Nanobody substitutions against a bacterial virulence factor domain-containing protein

The target is a bacterial virulence factor domain-containing protein, or one domain of it: MKSSAPPSATPHPPRLRRGDPDKEMGRSKFQVMYWKHIPSQVKAWDGEAQAKSMLPDYFQAAIDAYAMKDGSTDMDAYLEGWKWGPVEERDGGPQEVVEALVAELTAANPRSRLLNPA

The starting nanobody, numbered sequentially along its chain, is: QVQLVESGGGLVQAGGSLRLSCAASGRTFSNPLMAWFRQAPGKEREFVAAVAYFGITNYADSVKGRFTISRDNAKNTVFLQMNSLKPEDTAVYYCAAWGPGTGRFRDENYDYWGQGTQVTVSS

This is the structural model for those sequences.
Amino acid sequence: MKSSAPPSATPHPPRLRRGDPDKEMGRSKFQVMYWKHIPSQVKAWDGEAQAKSMLPDYFQAAIDAYAMKDGSTDMDAYLEGWKWGPVEERDGGPQEVVEALVAELTAANPRSRLLNPA
Amino acid sequence: QVQLVESGGGLVQAGGSLRLSCAASGRTFSNPLMAWFRQAPGKEREFVAAVAYFGITNYADSVKGRFTISRDNAKNTVFLQMNSLKPEDTAVYYCAAWGPGTGRFRDENYDYWGQGTQVTVSS
Repeated sequence: MKSSAPPSATPHPPRLRRGDPDKEMGRSKFQVMYWKHIPSQVKAWDGEAQAKSMLPDYFQAAIDAYAMKDGSTDMDAYLEGWKWGPVEERDGGPQEVVEALVAELTAANPRSRLLNPA
Repeated sequence: QVQLVESGGGLVQAGGSLRLSCAASGRTFSNPLMAWFRQAPGKEREFVAAVAYFGITNYADSVKGRFTISRDNAKNTVFLQMNSLKPEDTAVYYCAAWGPGTGRFRDENYDYWGQGTQVTVSS
């Protein structure tokens, strides 16, 4: 069972710069936040740093359009749709990983696909 | 960095109305969920109302029908229209915003808070 908590608070003793196995390869852990199937933001971290980014605003527009179409229009139903995806890893520092994820998710989900789904 | 600044509080007689505003500073603000909380002296902070980016709302039972939350996303501003005010509505009212990278949206998952504005309802 894996923790989804970001390491920014206290994943390790303060002021440690090395000794974290994830830092040896320039690797970061990351998660994507979704509302149901639609991504909203990304975060990545290693033993020293973290980075976060919202996806472009049309992702939020798509989430709200889907919630209206899906009937998830009361607040409890809407809030229950938000979830962090699984923790994954890839090479790169946290900021580099976040930038790559934003580019990849944006390319995979162009505005027209999200706002006018087939 | 997001900063939230509340305004519009004050003293009002029971049965009266006030409109609170919450302005967010910063370059970009597309927060999925904005909310108002309140805290009366000696009590825990309690939820009042929330509004999602495109207008889905939720209210505490004690304020339904009397309070209306809204937001203007172009101006990064949230409003709370409070009508039919009662002495039990007396509290410091706080604007709060869900921040990128926080966990679930329930309860204590708001990362950004304003300084609060006092609302006092006299009988």

Every structure and every effect on binding described here is predicted by computation, not measured.

Round 1 makes F54V/T57V in CDR2 of the starting nanobody, the initial template. That design has no reliable placement on the target, so neither residue has known partners. The variant scores level with it and is also unplaced.

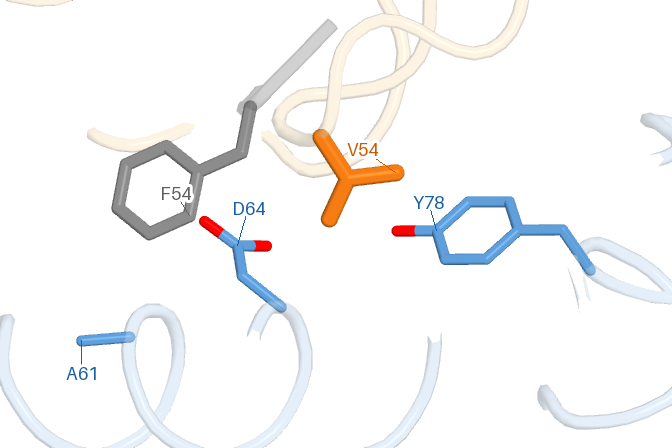
Binder F54V near target A61, D64 and Y78, with the old side chain gray, the new one orange and target residues blue. In every panel, a dashed line is a polar contact in that particular model; only those that persist from model to model count as bonds in the text.

Round 2 pairs S30A in CDR1 with G101R in CDR3, again with no contacts to go on. The pair is predicted to be harmless. Removing a hydroxyl and adding a positive charge leaves the pose uncertain.

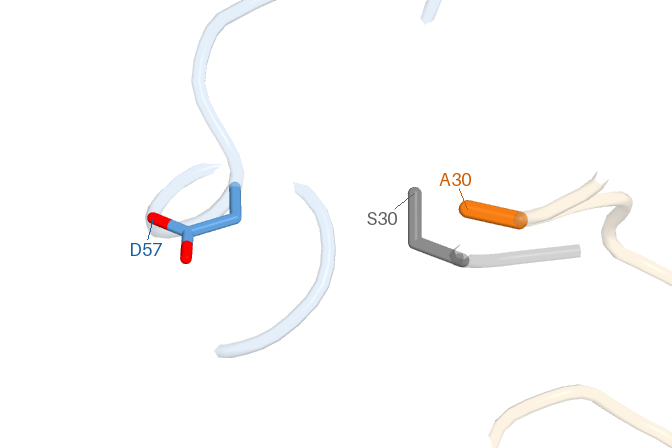
Binder S30A near target D57.

Round 3 tries G101T alone, giving the unplaced CDR3 glycine a small, branched side chain. The ranking hardly moves, and no clear pose emerges.

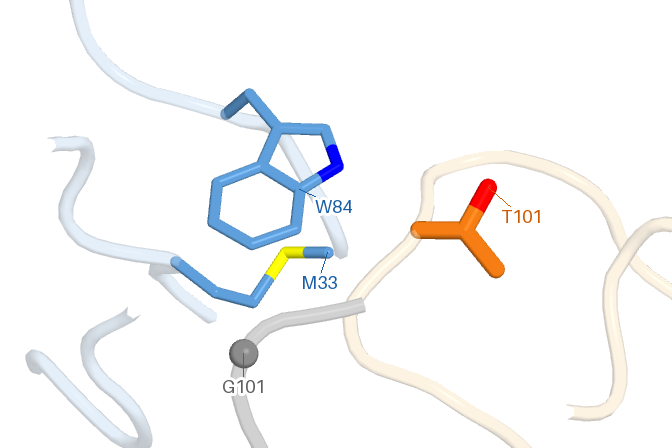
Binder G101T with target M33 and W84, the old binder overlaid on the new pose.

Round 4 makes R106N, removing a CDR3 charge with no known partner. By the model, binding is about as likely as before, and the pose stays unresolved.

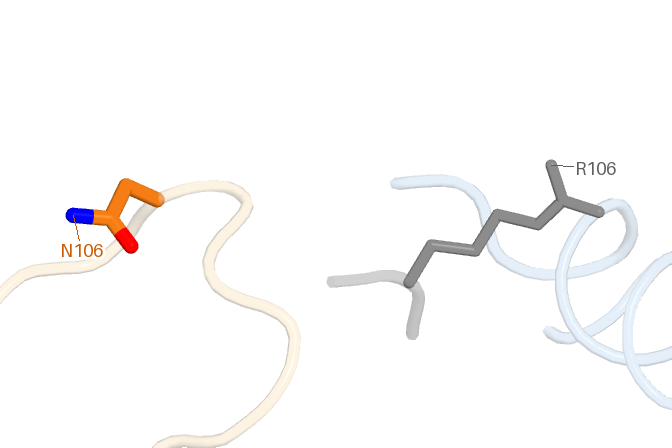
Binder R106N, the old binder overlaid on the new pose, with no target residue near enough to draw.

Round 5 tests L33R in CDR1, where the leucine has no assignable contacts. It scores below the template. Burying a charge could be costly here, but without a dependable pose that is only a guess.

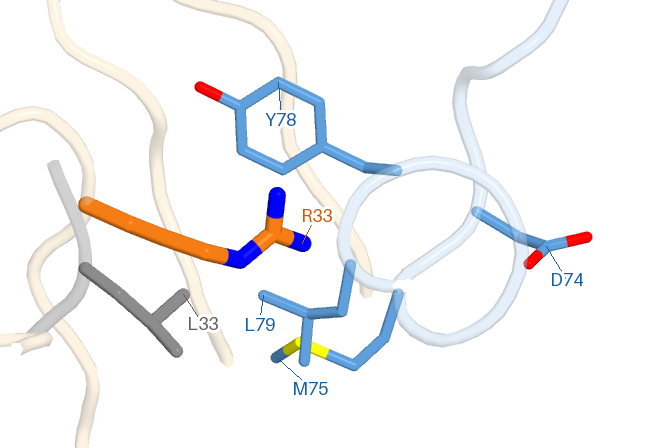
Binder L33R among target D74, M75, Y78 and L79.

Round 6 enlarges a CDR2 alanine of unknown contacts with A50V. The substitution is predicted to be harmless, and the nanobody still finds no definite site.

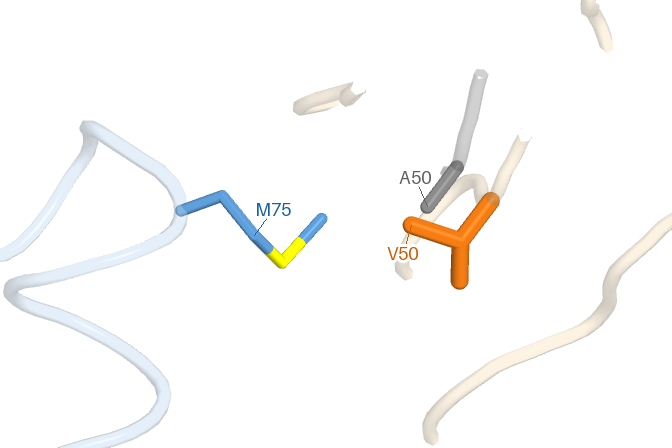
Binder A50V near target M75.

Round 7 makes I56M in CDR2, exchanging an unplaced branched side chain for a flexible one. It ranks about the same and remains unplaced. The template is still the starting sequence.

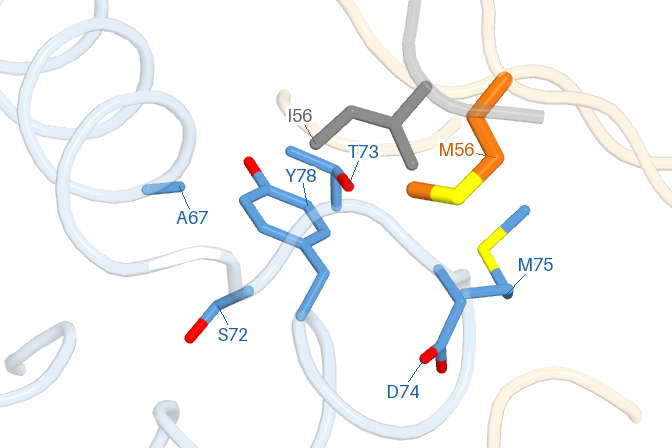
Binder I56M with target A67, S72, T73, D74, M75 and Y78.

Round 8 makes Y53R, replacing a CDR2 tyrosine with no established partners. The variant is far more likely to bind, by the model, and becomes the template. A pose now appears, with R53 forming salt bridges to target D57 and D64 and lying against Q60 and D64. These acids share one face of a helix, and arginine probably anchors the nanobody by bridging them, as a neutral tyrosine cannot.

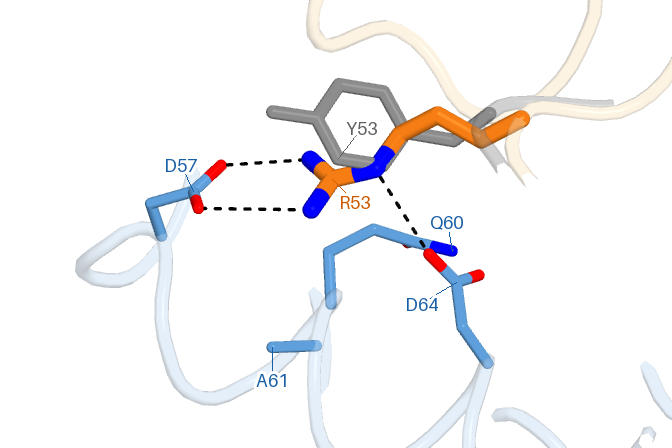
Binder Y53R with target D57, Q60, A61 and D64.

Round 9 tries G101K/D111N in CDR3. In the template, G101 grazes target M33, and D111 forms a salt bridge with target K52. The pair ranks worse and is dropped. K101 only brushes target W84, while N111 has no stable partner. Losing the salt bridge is a plausible cause, though the lysine may share the blame.

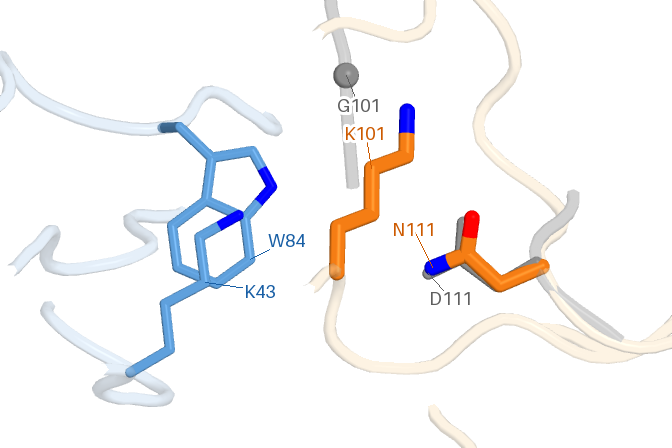
Binder G101K/D111N with target K43 and W84, the old binder overlaid on the new pose.

Round 10 makes R53K at the arginine that bridges target D57 and D64 and touches Q60. The score falls far below the template's, and R53 stays. With lysine the pose becomes uncertain again, so positive charge alone appears insufficient. Arginine's longer reach and broad guanidinium group, which donates hydrogen bonds in several directions, probably let it hold both acids.

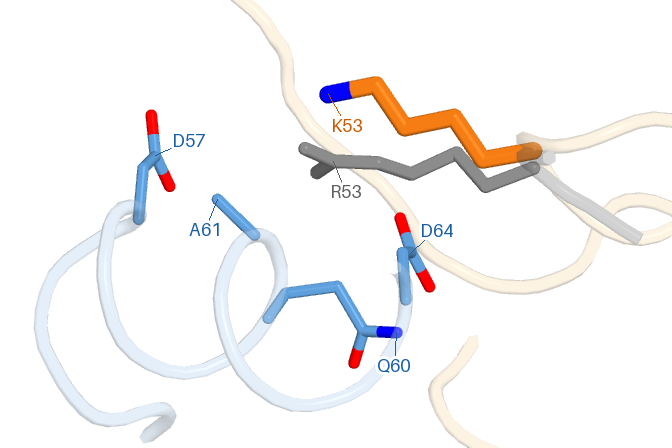
Binder R53K with target D57, Q60, A61 and D64.

Round 11 tests F54Y. The CDR2 phenylalanine rests against target D64, A67, M68 and Y78, between two helical stretches. The substitution is predicted to be harmless, and the template is unchanged. Y54 keeps the same partners, suggesting that the ring does the work and the hydroxyl adds little.

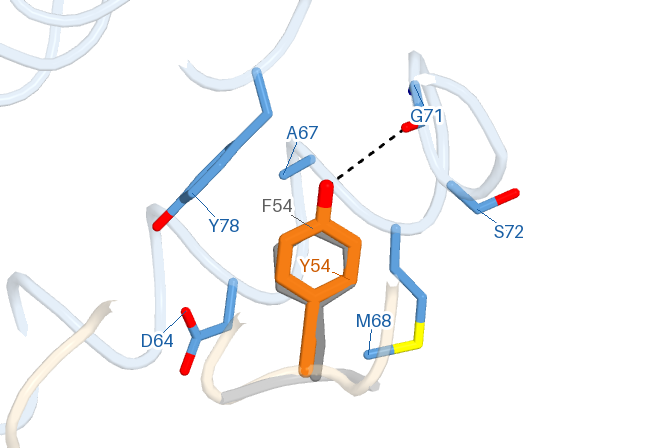
Binder F54Y with target D64, A67, M68, G71, S72 and Y78.

Round 12 combines F54V with W98F. F54 occupies that same patch, while W98 in CDR3 lies against target L79 and W82. The variant ranks worse and is not kept. V54 retains target D64 and M68 but loses A67 and Y78, and F98 makes only glancing contact with W82. Both smaller side chains cover less nonpolar surface, so either could be responsible. F54V went unpenalized in round 1, but there was no defined interface to disturb then.

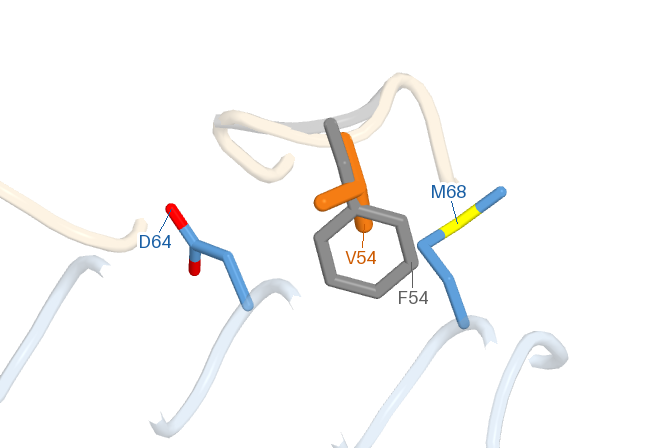
Binder F54V with target D64 and M68, the old binder overlaid on the new pose.

Round 13 makes F29S/R104K. F29 in CDR1 has no consistent target contact, while R104 in CDR3 forms a salt bridge with target D76 and touches L79 and E80. The pair scores above the template and replaces it. Neither S29 nor K104 holds a steady contact in this model, so the contacts do not explain the gain, and neither substitution can be credited alone.

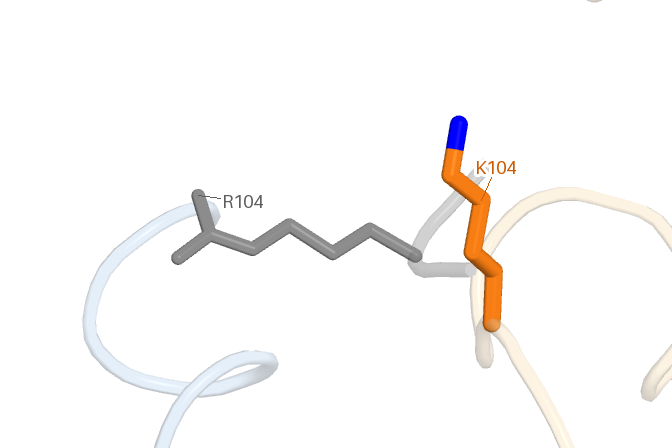
Binder R104K, the old binder overlaid on the new pose, with no target residue near enough to draw.

Round 14 tries M34I/I56L. M34 in CDR1 has no lasting contact with the target, and I56 in CDR2 meets target T73, M75 and Y78. The model finds this variant more likely to bind, and it becomes the template. I34 also stays off the target, and L56 keeps T73 and M75 but gives up Y78. Elsewhere, binder L33 and W98 gain contact with target L79, and binder P100 with target W82. R53 stops packing against target D64 but keeps the salt bridge. The loops may have settled more snugly on the nonpolar surface, through either substitution or both.

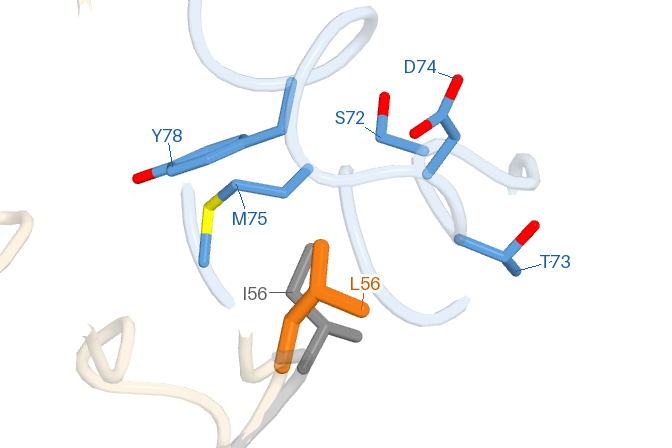
Binder I56L with target S72, T73, D74, M75 and Y78.

Round 15 makes G103R/F105L in CDR3. G103 has no regular partner, and F105 covers target M75 and L79. The variant ranks level with the template, which stays. R103 skims target L79, while L105 keeps M75, loses L79 and makes a backbone hydrogen bond to target D76. Binder P100 moves from target W82 to W84, and packing is lost between binder N58 and target M75 and between binder K104 and target D76. The gains and losses may roughly cancel.

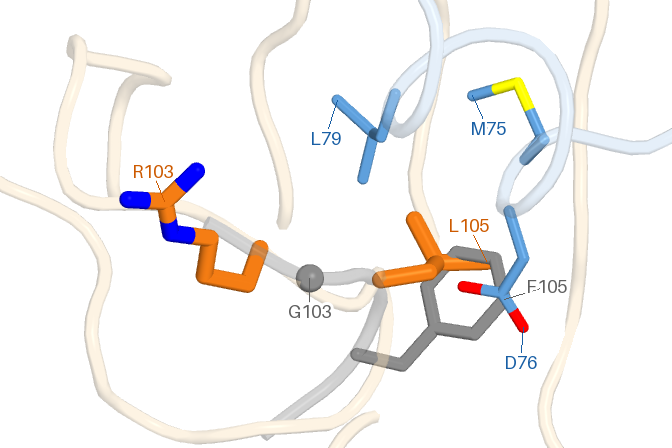
Binder F105L/G103R with target M75, D76 and L79, the old binder overlaid on the new pose.

Round 16 pairs L33I with G103R. L33 in CDR1 sits against target M75 and L79, and G103 again has no steady partner. The pair is predicted to be harmful and is discarded. I33 trades target M75 for Y78 while keeping L79, and R103 finds no stable contact. Binder P100 picks up target M33, but K104, which in this template engages target D76 and E80, loses its packing on D76 and its salt bridge to E80. Isoleucine's branching near the backbone may fit less well, although R103 could also be disturbing the neighboring lysine.

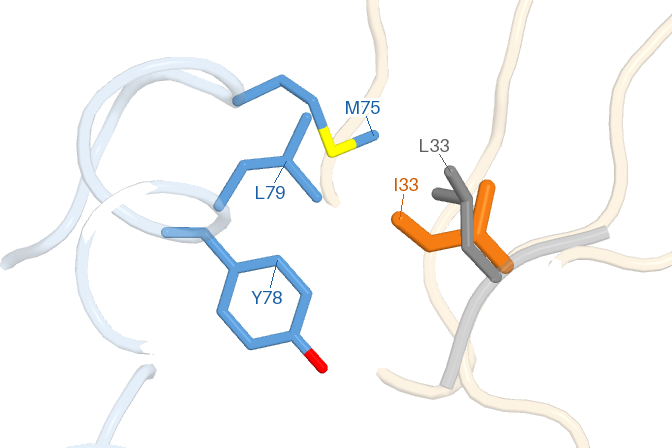
Binder L33I with target M75, Y78 and L79.

Round 17 tests F54R/G101L. F54 contacts target D64, A67, M68 and Y78, and G101 lightly touches target M33 and W82. The variant ranks far worse, and the template stands. R54 keeps D64 and M68 and hydrogen bonds to the backbone of target S72, but loses A67 and Y78. L101 rests on target W82. Binder R27, S29 and S30 gain contacts with target L55, D57 and M54, respectively. However, R53 loses its salt bridge to target D57, and binder L33 and W98 both leave target L79. A charge in the ring's largely nonpolar site may push the nanobody off its main contacts, though the leucine could contribute.

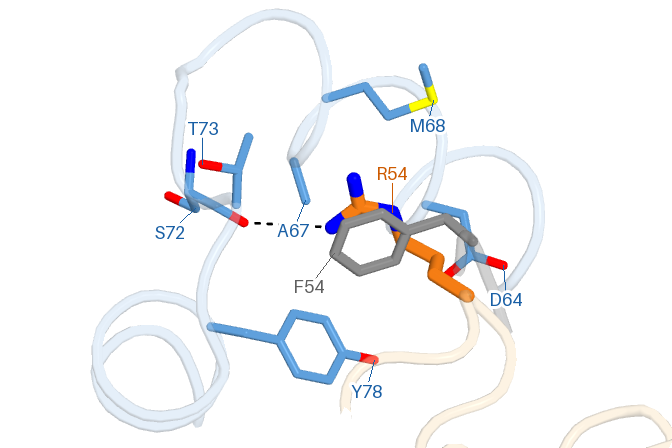
Binder F54R with target D64, A67, M68, S72, T73 and Y78.

The best design overall comes from round 14 and carries F29S/M34I/Y53R/I56L/R104K. It ranks far better than the start, with a moderately confident predicted interface. Its sequence is: QVQLVESGGGLVQAGGSLRLSCAASGRTSSNPLIAWFRQAPGKEREFVAAVARFGLTNYADSVKGRFTISRDNAKNTVFLQMNSLKPEDTAVYYCAAWGPGTGKFRDENYDYWGQGTQVTVSS

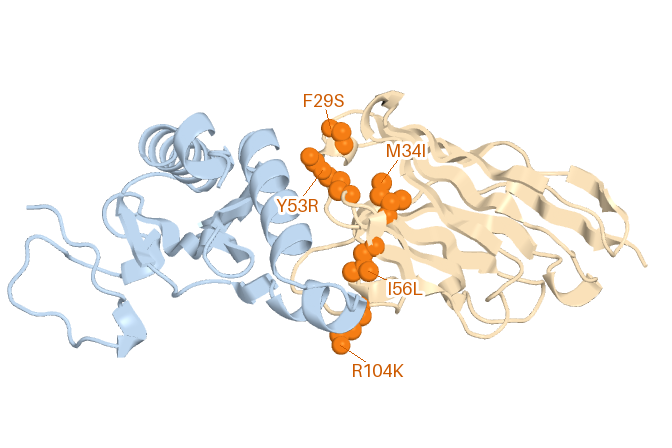
The final complex, with the target pale blue, the binder pale orange and side chains that differ from the start as orange spheres.

The predictions favor, above all, arginine at binder position 53 to bridge target D57 and D64. Neither tyrosine nor lysine gives a dependable pose. Beside it, they favor an aromatic ring at 54, phenylalanine or tyrosine, against target A67, M68 and Y78.

They also favor nonpolar coverage of target M75, L79 and W82. Binder L33 and F105 cover M75 and L79, L56 and N58 add contact with M75, W98 spans L79 and W82, and P32 and P100 lie against W82. At the acidic edge of this surface, binder K104 pairs with target D76 and E80 in the final model, although its separate value is untested.

The predictions argue against replacing R53 or putting arginine at 33. On the weaker evidence of paired substitutions, they also discourage a small or charged residue at 54, a smaller ring at 98, isoleucine at 33, and removing the charge of D111.